What a helical binder needs on a greasy, charge-edged face of a DUF1878 protein

The awkward thing about this site is that it asks for two kinds of chemistry at once. Its middle is a helical surface of aliphatic side chains and small residues, which offers little except hydrophobic contact. Around that lie lysines, an aspartate, a loop and an exposed phenylalanine near the chain's end. A binder has to cover the greasy part without stranding the polar groups beside it. The target is a DUF1878 domain-containing protein from Pontibacillus halophilus, and the binder is a small helical protein of 93 residues. Structures and outcomes here are all computed; nothing has been measured, so every statement about binding is a prediction.

Target sequence: MVADGEQKGKEVEQLDFYIRLLVSMEQFEQYPFTRMIIQNGLNEEEYQELLRLLERLNAELVNLKHDGMMDFTKLLIHFAGMLNVKLHPDEVMDALISQQMYVDLMKTFKHIKAQKLF

Starting binder sequence: MSRLSRLLSEEEEERERRERLEEFLERGEEILREAARAARSGDREAFRRAKEKEEEAFREIEASDDFDPRFVKQLRDFMLDLFDEAERKLERR

Predicted starting complex, target first:
Amino acid sequence: MVADGEQKGKEVEQLDFYIRLLVSMEQFEQYPFTRMIIQNGLNEEEYQELLRLLERLNAELVNLKHDGMMDFTKLLIHFAGMLNVKLHPDEVMDALISQQMYVDLMKTFKHIKAQKLF
Amino acid sequence: MSRLSRLLSEEEEERERRERLEEFLERGEEILREAARAARSGDREAFRRAKEKEEEAFREIEASDDFDPRFVKQLRDFMLDLFDEAERKLERR
Repeated sequence: MVADGEQKGKEVEQLDFYIRLLVSMEQFEQYPFTRMIIQNGLNEEEYQELLRLLERLNAELVNLKHDGMMDFTKLLIHFAGMLNVKLHPDEVMDALISQQMYVDLMKTFKHIKAQKLF
Repeated sequence: MSRLSRLLSEEEEERERRERLEEFLERGEEILREAARAARSGDREAFRRAKEKEEEAFREIEASDDFDPRFVKQLRDFMLDLFDEAERKLERR
């Protein structure tokens, strides 16, 4: 029992070291969103909730564009309002674009912030 | 209270909290549109009033204790940054 707890503690420390080593690799610079998830400590449920949010917003963007809408401010506000508190909206936008995930959606958000006054 | 009754009550509370959040976000969107219109027209007083409305809305939601204070702070910072972007464009006119 005590030996099992000590063994698990050493295994957790070893895994933490391996993760830090992997995240520090130059090739991991291609995965800034994945690094963000790891470094901010999101668990699997939080990660899946984020992906579901992104998928929902992306699907809605496609539908709004199909309907001829040109104002997507609602999507940006809901992105910011529904995003896990561990993450910052601006950092997520940059990370997703760099990792080639939801690029149209994130570029639309950045366009709203930079050029359009809502 | 039975186990089933407790589960149904918890689901209702979560639904109500989500509805309040959605209403707050919709109100925030309307206030931002008001600010954007003011900025485009160069109406500094209307812009100031819209920004004050948003700040008051955040004070109200903070006072309600419905949401995690860290979440509220992060959302406020994000929303007010959007107002700051609009204000910069107003000042360039």

The starting binder uses two helices. From helix 2, its Leu21, Leu25, Glu29 and Leu32 run along the target's Met82, Ile77 and Phe118. From helix 4, its Phe71, Gln74, Leu75, Phe78 and Leu82 cover the target's Gly81, Ala80, Leu76 and Pro89, reaching Lys113 at the edge. Each variant below is built on the working design, meaning the best one so far, and is compared with it.

Begin with R18E, on helix 2. This variant ranks about the same, so the working design stays as it is. The binder's Arg18 sits near the target's Arg56, two positive charges together, and glutamate reverses the binder's charge. That ought to ease a repulsion, but the model does not settle on a reliable placement for the variant, so there are no new contacts to show whether it does.

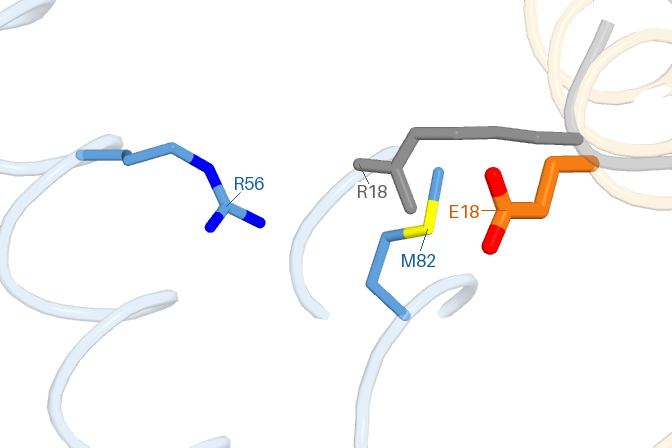
Close-up of R18E, with the old side chain in gray, the new one in orange and the target's Arg56 and Met82 in blue. Throughout, dashed lines are the polar contacts of just the one model drawn; some don't hold up in repeat predictions, and the text doesn't count them.

Next is L82F, on helix 4. It ranks worse and is not kept. Leu82 of the binder touches the target's Leu76, Lys113 and Phe118, a mostly hydrophobic corner. Phenylalanine is hydrophobic too, but it is larger and flat, and the predicted complex loses its definition. A plausible reading is that the corner has no room for the ring.

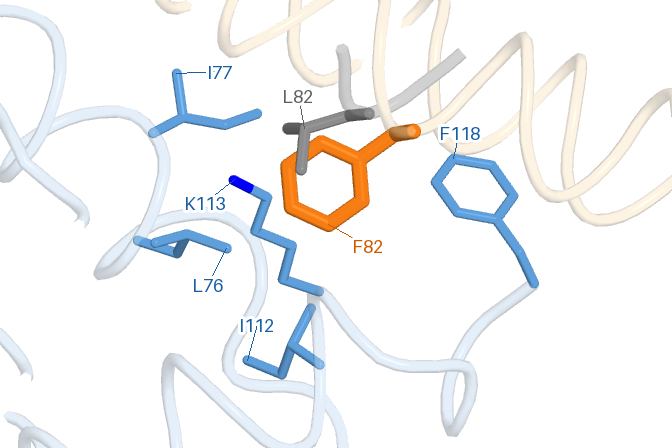
Close-up of L82F beside the target's Leu76, Ile77, Ile112, Lys113 and Phe118.

The L75P variant is disfavored by the calculation, and the working design is unchanged. Leu75 lies on helix 4 against the target's Ala80. Proline offers less side chain and fits poorly inside a helix, so the likely cost is to the helix that carries the neighboring contacts as well as to this one. No dependable interface is predicted for it.

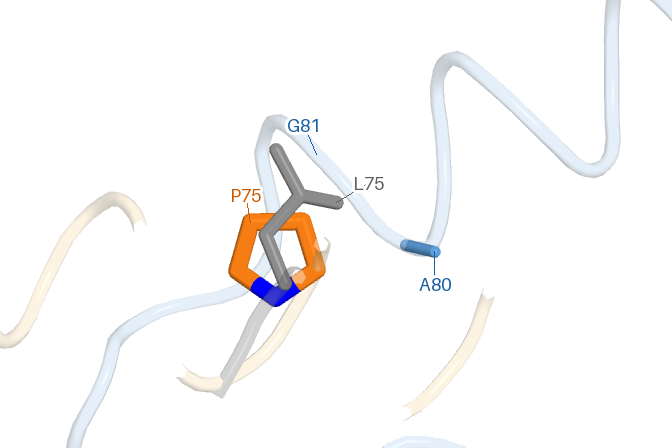
Close-up of L75P beside the target's Ala80 and Gly81.

At position 29 of helix 2, E29Y is expected to be a stronger binder, and it becomes the working design. The old Glu29 lies against the target's Lys74 and Ile77. Tyr29 keeps both, adds Thr73 and forms a hydrogen bond with the target's Asp71. Nearby, the binder's Glu26 gains a salt bridge with Lys74, while its Lys89 loses a hydrogen bond to the backbone of Gln115. The gain probably comes from a side chain that is both aromatic and polar at its tip, where an acid would sit close to Asp71's like charge.

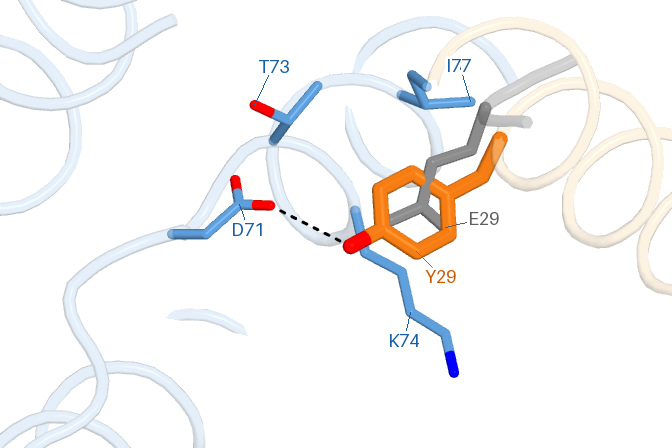
Close-up of E29Y beside the target's Asp71, Thr73, Lys74 and Ile77.

L21H, also on helix 2, is predicted to weaken binding, so Leu21 stays. In the working design that leucine rests against the target's Met82, one hydrophobic side chain on another. Histidine is more polar and makes a poorer partner for methionine, which may be why the variant has no trustworthy predicted placement.

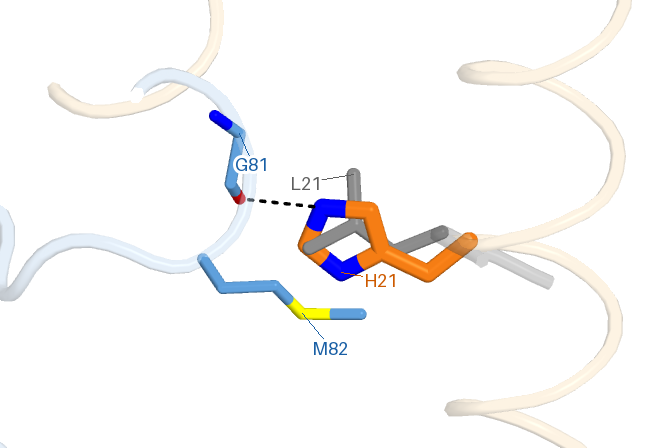
Close-up of L21H beside the target's Gly81 and Met82.

Position 75 comes up again with L75M, and this variant ranks far better. It is carried forward. The contacts do not explain the size of the gain: Met75 touches the target's Ala80 and Gly81, just as Leu75 does. Elsewhere the binder even gives up some contacts, from Arg18 and Leu21 to Met82 and from Phe71 to Val85. Methionine is longer and more flexible than leucine, so it may settle better over two such small residues, but that is only an inference.

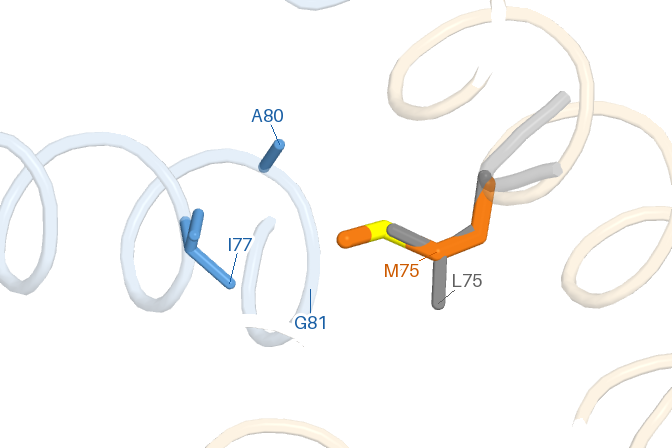
Close-up of L75M beside the target's Ile77, Ala80 and Gly81.

The pair L32I + R70I ranks far worse, and neither substitution is kept. On helix 2, Ile32 still meets the target's Phe118 and adds Ile77. On helix 4, Arg70 lies against Val85, and Ile70 has no lasting contact with the target. The binder's Ala86 picks up Phe118. The lost contact at position 70 may contribute, but the two changes come together and the blame cannot be divided.

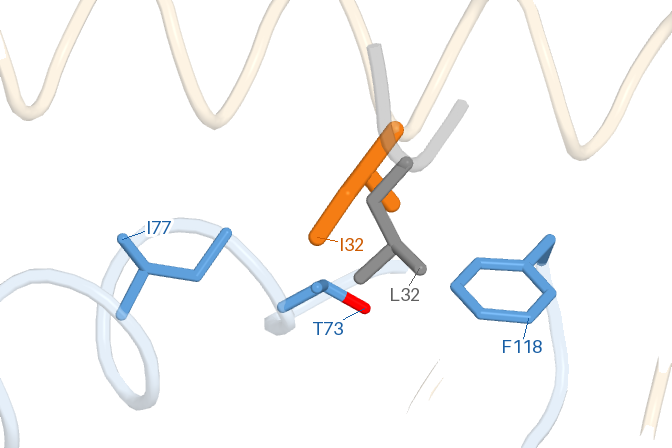
Close-up of L32I beside the target's Thr73, Ile77 and Phe118.

A86V adds two methyl groups near the end of helix 4, and it is strongly disfavored by the calculation. The working design keeps Ala86, which has no lasting target contact of its own at this stage, although Phe118 is close by. The variant yields no interface worth interpreting, so the contacts leave this large loss unexplained.

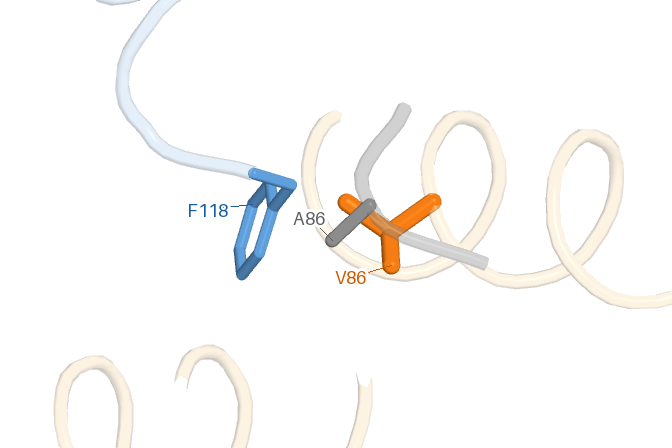
Close-up of A86V beside the target's Phe118.

L32M tests position 32 alone, and it ranks worse. Leu32 remains. Met32 still touches the target's Phe118 and also reaches Leu117, so on paper it has gained a contact. The contact list therefore does not account for the result. It does show that an extra neighbor is no guarantee of a better predicted binder.

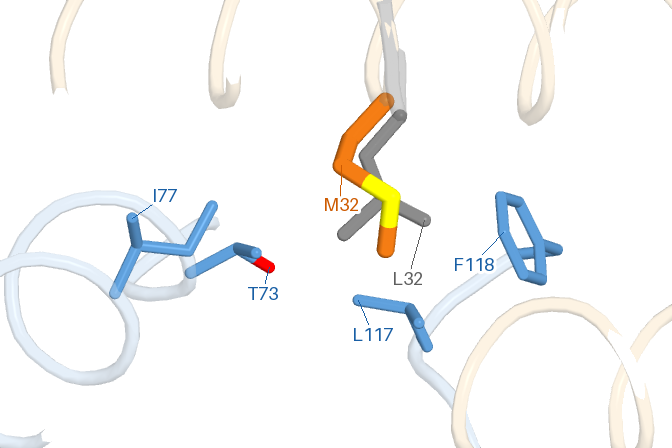
Close-up of L32M beside the target's Thr73, Ile77, Leu117 and Phe118.

With E22Q + L82W, the variant is expected to be a much weaker binder, and the working design stands. Glu22 on helix 2 lies against the target's Met82, and Leu82 on helix 4 against Lys113. The first substitution removes a charge; the second puts in the largest side chain available. Tryptophan's bulk is the more obvious suspect, in line with the poorer ranking of phenylalanine at the same position, but this pair cannot prove it.

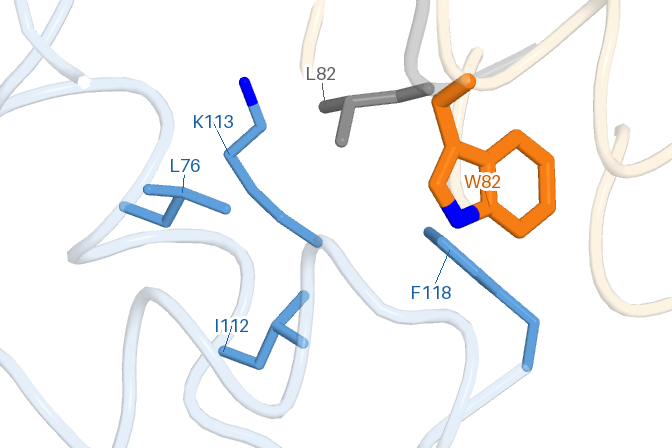
Close-up of L82W, laid onto the earlier design's pose, beside the target's Leu76, Ile112, Lys113 and Phe118.

L25M + F78E changes one residue on each helix, and it ranks far worse. Both originals stay. Leu25 covers the target's Ile77, His78, Gly81 and Met82, while Phe78 covers Leu76, Ala80, Pro89 and Lys113. A glutamate at 78 might attract Lys113, but it would also set a charge among hydrophobic neighbors, which is the likelier problem. How much the methionine at 25 matters is not separable here.

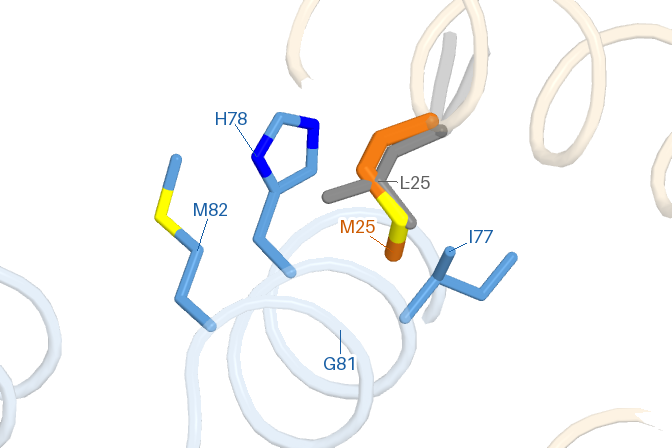
Close-up of L25M, laid onto the earlier design's pose, beside the target's Ile77, His78, Gly81 and Met82.

Two neighbors on helix 4 change in F71Y + Q74E, and binding is predicted to weaken badly. The working design keeps Phe71, which lies on the target's Gly81, and Gln74, which touches His88 and hydrogen-bonds to it. Tyrosine adds a hydroxyl and glutamate adds a negative charge. Either could upset this edge of the site, and with no reliable placement for the variant, the contacts cannot say which does.

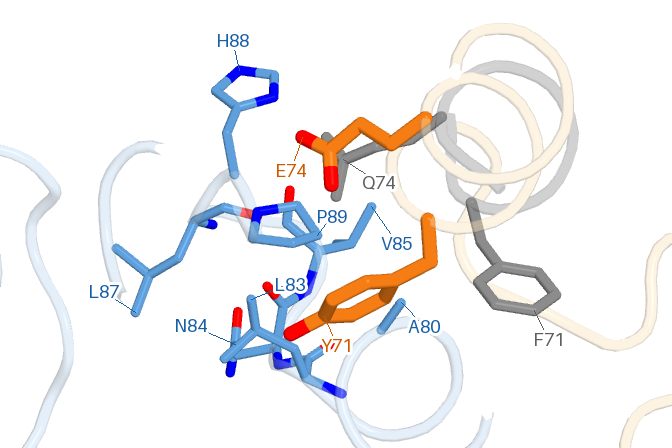
Close-up of Q74E and F71Y, laid onto the earlier design's pose, beside the target's Ala80, Leu83, Asn84, Val85, Leu87, His88 and Pro89.

L25Y + D68N also ranks far worse, so it goes no further. Leu25 is the same helix 2 residue that covers Ile77, His78, Gly81 and Met82 of the target; Asp68 is in a loop and only grazes Val85. Since position 25 has far more contact to lose, the bulky, more polar tyrosine is the likelier cause, though the pairing leaves that open.

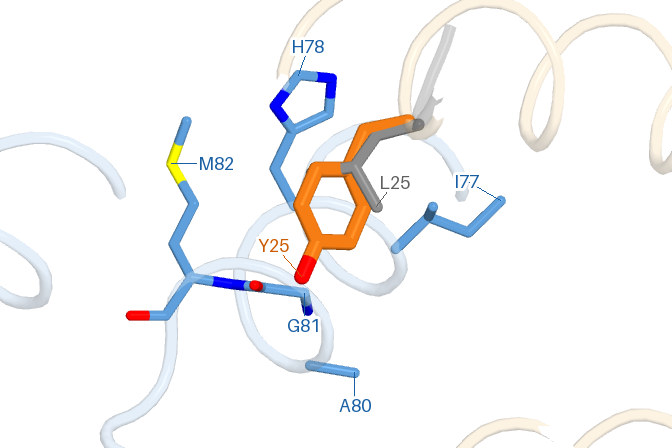
Close-up of L25Y, laid onto the earlier design's pose, beside the target's Ile77, His78, Ala80, Gly81 and Met82.

Now Y29F, which removes a single hydroxyl from Tyr29. The calculation disfavors it heavily, and Tyr29 stays. In the working design that residue lies along the target's Thr73, Lys74 and Ile77 and hydrogen-bonds to Asp71. Phenylalanine keeps the ring but cannot make the hydrogen bond, so losing the partner for Asp71 is a reasonable explanation. The variant's own placement is too uncertain to confirm it.

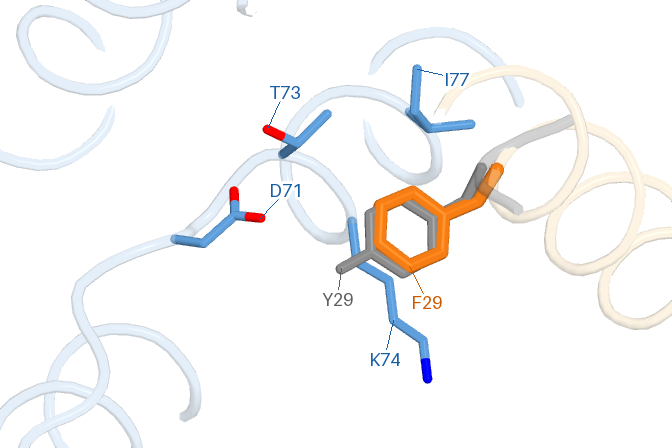
Close-up of Y29F beside the target's Asp71, Thr73, Lys74 and Ile77.

Y29Q tries the opposite compromise, polar but with no ring, and it too ranks far worse. The working design does not change. Glutamine could in principle hydrogen-bond with the target's Asp71, yet it is smaller than tyrosine and has no aromatic surface to lay against Thr73, Lys74 and Ile77. That missing surface probably matters, although again no dependable interface is predicted.

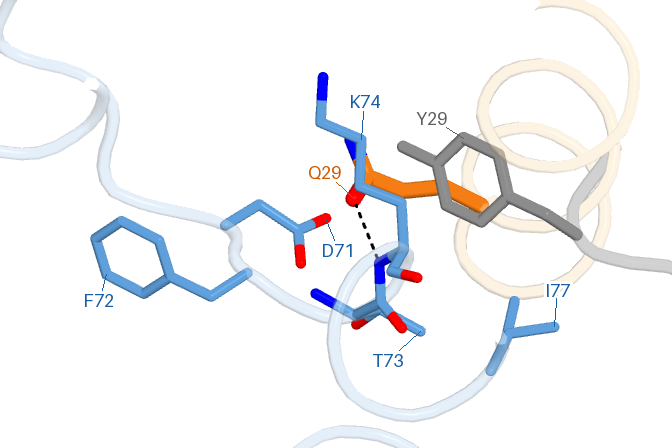
Close-up of Y29Q beside the target's Asp71, Phe72, Thr73, Lys74 and Ile77.

L25P changes position 25 with nothing else altered, and it is expected to be a far weaker binder. Leu25 is retained. Proline would give up much of the hydrophobic cover over the target's Ile77, His78, Gly81 and Met82, and it tends to disrupt a helix. Helix 2 also carries Tyr29 and Leu32, so the harm may well spread beyond one residue.

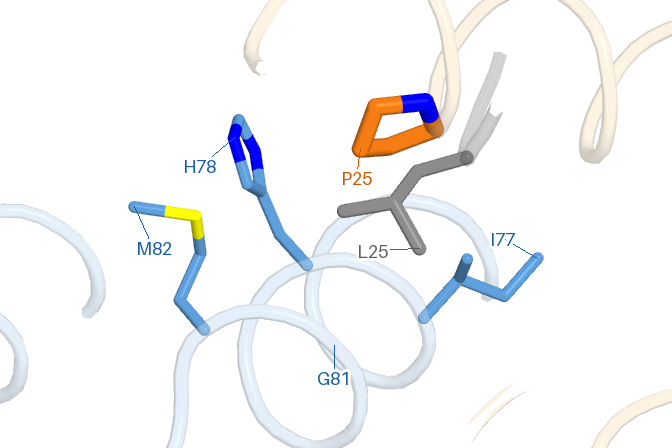
Close-up of L25P beside the target's Ile77, His78, Gly81 and Met82.

Q74R + E85K brings two positive charges to helix 4. The pair is favored by the calculation and becomes the working design. Gln74 had touched and hydrogen-bonded to the target's His88. Arg74 instead uses its side chain to hydrogen-bond to the backbone of Ala80, Leu83, Asn84 and Leu87, and it also lies against Leu83 and Pro89. Lys85 keeps the old glutamate's contact with Gln115 and adds Lys113. The new hydrogen bonds make arginine the likelier source of the gain, but the two substitutions are not tested apart.

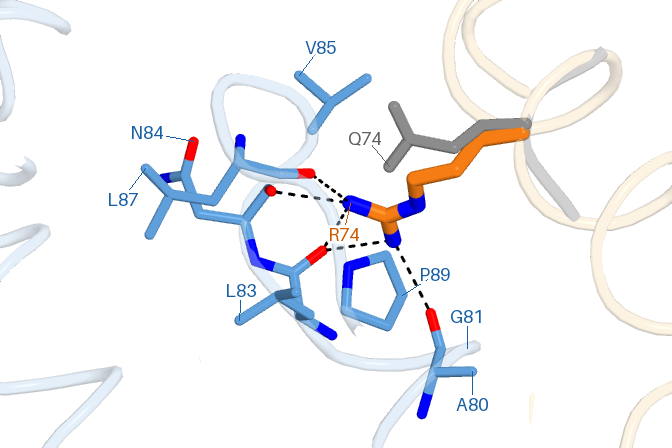
Close-up of Q74R beside the target's Ala80, Gly81, Leu83, Asn84, Val85, Leu87 and Pro89.

Y29F + A86K returns to position 29 with a partner, and it ranks worse. Neither change is adopted. This time the interface is well defined: Phe29 still covers the target's Thr73, Lys74 and Ile77 but has no hydrogen bond to Asp71. Lys86 stays against Phe118 and gains a side-chain hydrogen bond to that residue's backbone. The loss at Asp71 may outweigh the gain at Phe118, which would agree with the result for Y29F alone.

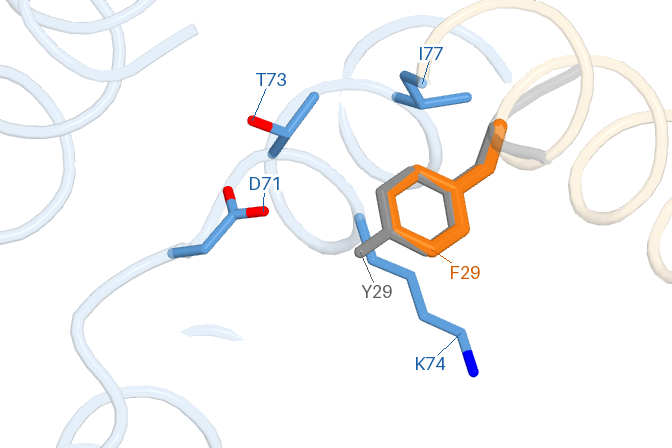
Close-up of Y29F beside the target's Asp71, Thr73, Lys74 and Ile77.

E26Y, on helix 2, makes no real difference to the ranking, so Glu26 stays. That glutamate touches the target's Lys74 and forms a salt bridge with it. Tyr26 keeps the touch and loses the salt bridge, while the binder's Arg18 comes close to Arg56, like charge to like. Contact with the tyrosine's larger surface may roughly make up for the lost charge pairing.

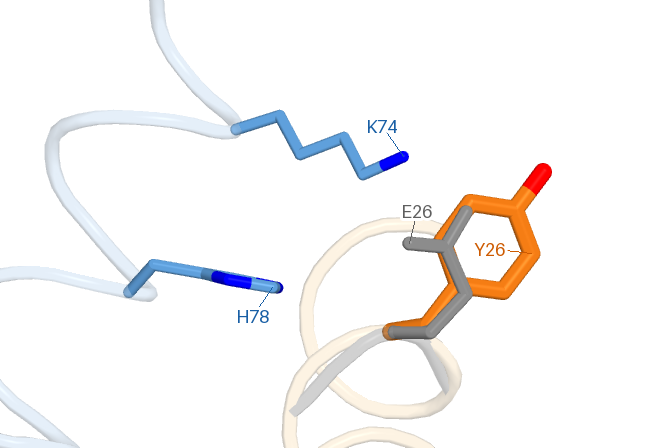
Close-up of E26Y beside the target's Lys74 and His78.

The best design overall is therefore the one carrying E29Y, L75M, Q74R and E85K, and it ranks far better than the starting binder.

Best binder sequence: MSRLSRLLSEEEEERERRERLEEFLERGYEILREAARAARSGDREAFRRAKEKEEEAFREIEASDDFDPRFVKRMRDFMLDLFDKAERKLERR

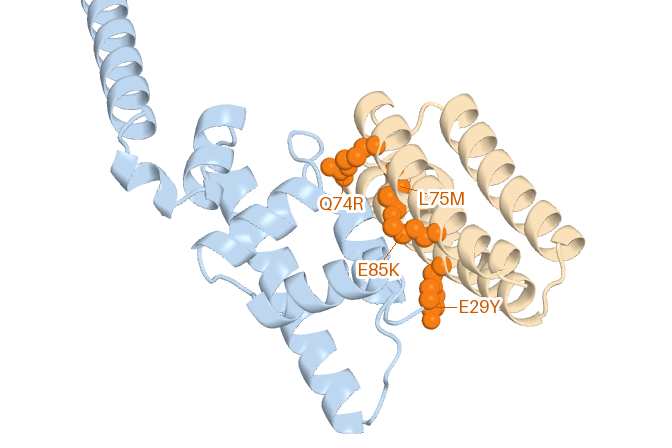
The whole final complex, with the target in pale blue, the binder in pale orange and the side chains that differ from the start as orange spheres.

So what does this target want? On helix 2, the predictions favor leucine at 25, over the target's Ile77, His78, Gly81 and Met82. Proline there fails alone, while methionine and tyrosine fail only in company, so the case against those two is weaker. Leucine is also preferred at 32, facing Phe118: methionine alone ranks worse, and isoleucine does so alongside another change. At 21, leucine is preferred to histidine.

Position 29 gives the clearest lesson. Tyrosine outranks glutamate, glutamine and phenylalanine, which suggests that the site rewards an aromatic surface along Thr73, Lys74 and Ile77 together with a hydrogen bond to Asp71. Either feature without the other is predicted to fall short.

On helix 4, methionine is strongly favored at 75, against Ala80 and Gly81, and proline should be avoided. Leucine suits 82 better than phenylalanine, and probably better than tryptophan. Phenylalanine at 71 and 78 looks worth keeping, though the changes tried there were always paired with others. At 74, a long, positively charged side chain that can reach the exposed backbone between Ala80 and Leu87 looks promising, with lysine at 85 as its untested-alone companion. Alanine at 86 is safer than valine; lysine there remains an open question.

The rim is more forgiving. Reversing the charge at 18 or replacing the acid at 26 barely moves the ranking, even though a salt bridge to Lys74 is lost in the second case. Overall, the predictions favor close-fitting hydrophobic side chains in the middle, polar groups where they meet a definite partner, and unbroken helices. They disfavor proline in either helix and added bulk at 82, and they give reason for caution about placing a charge at 78.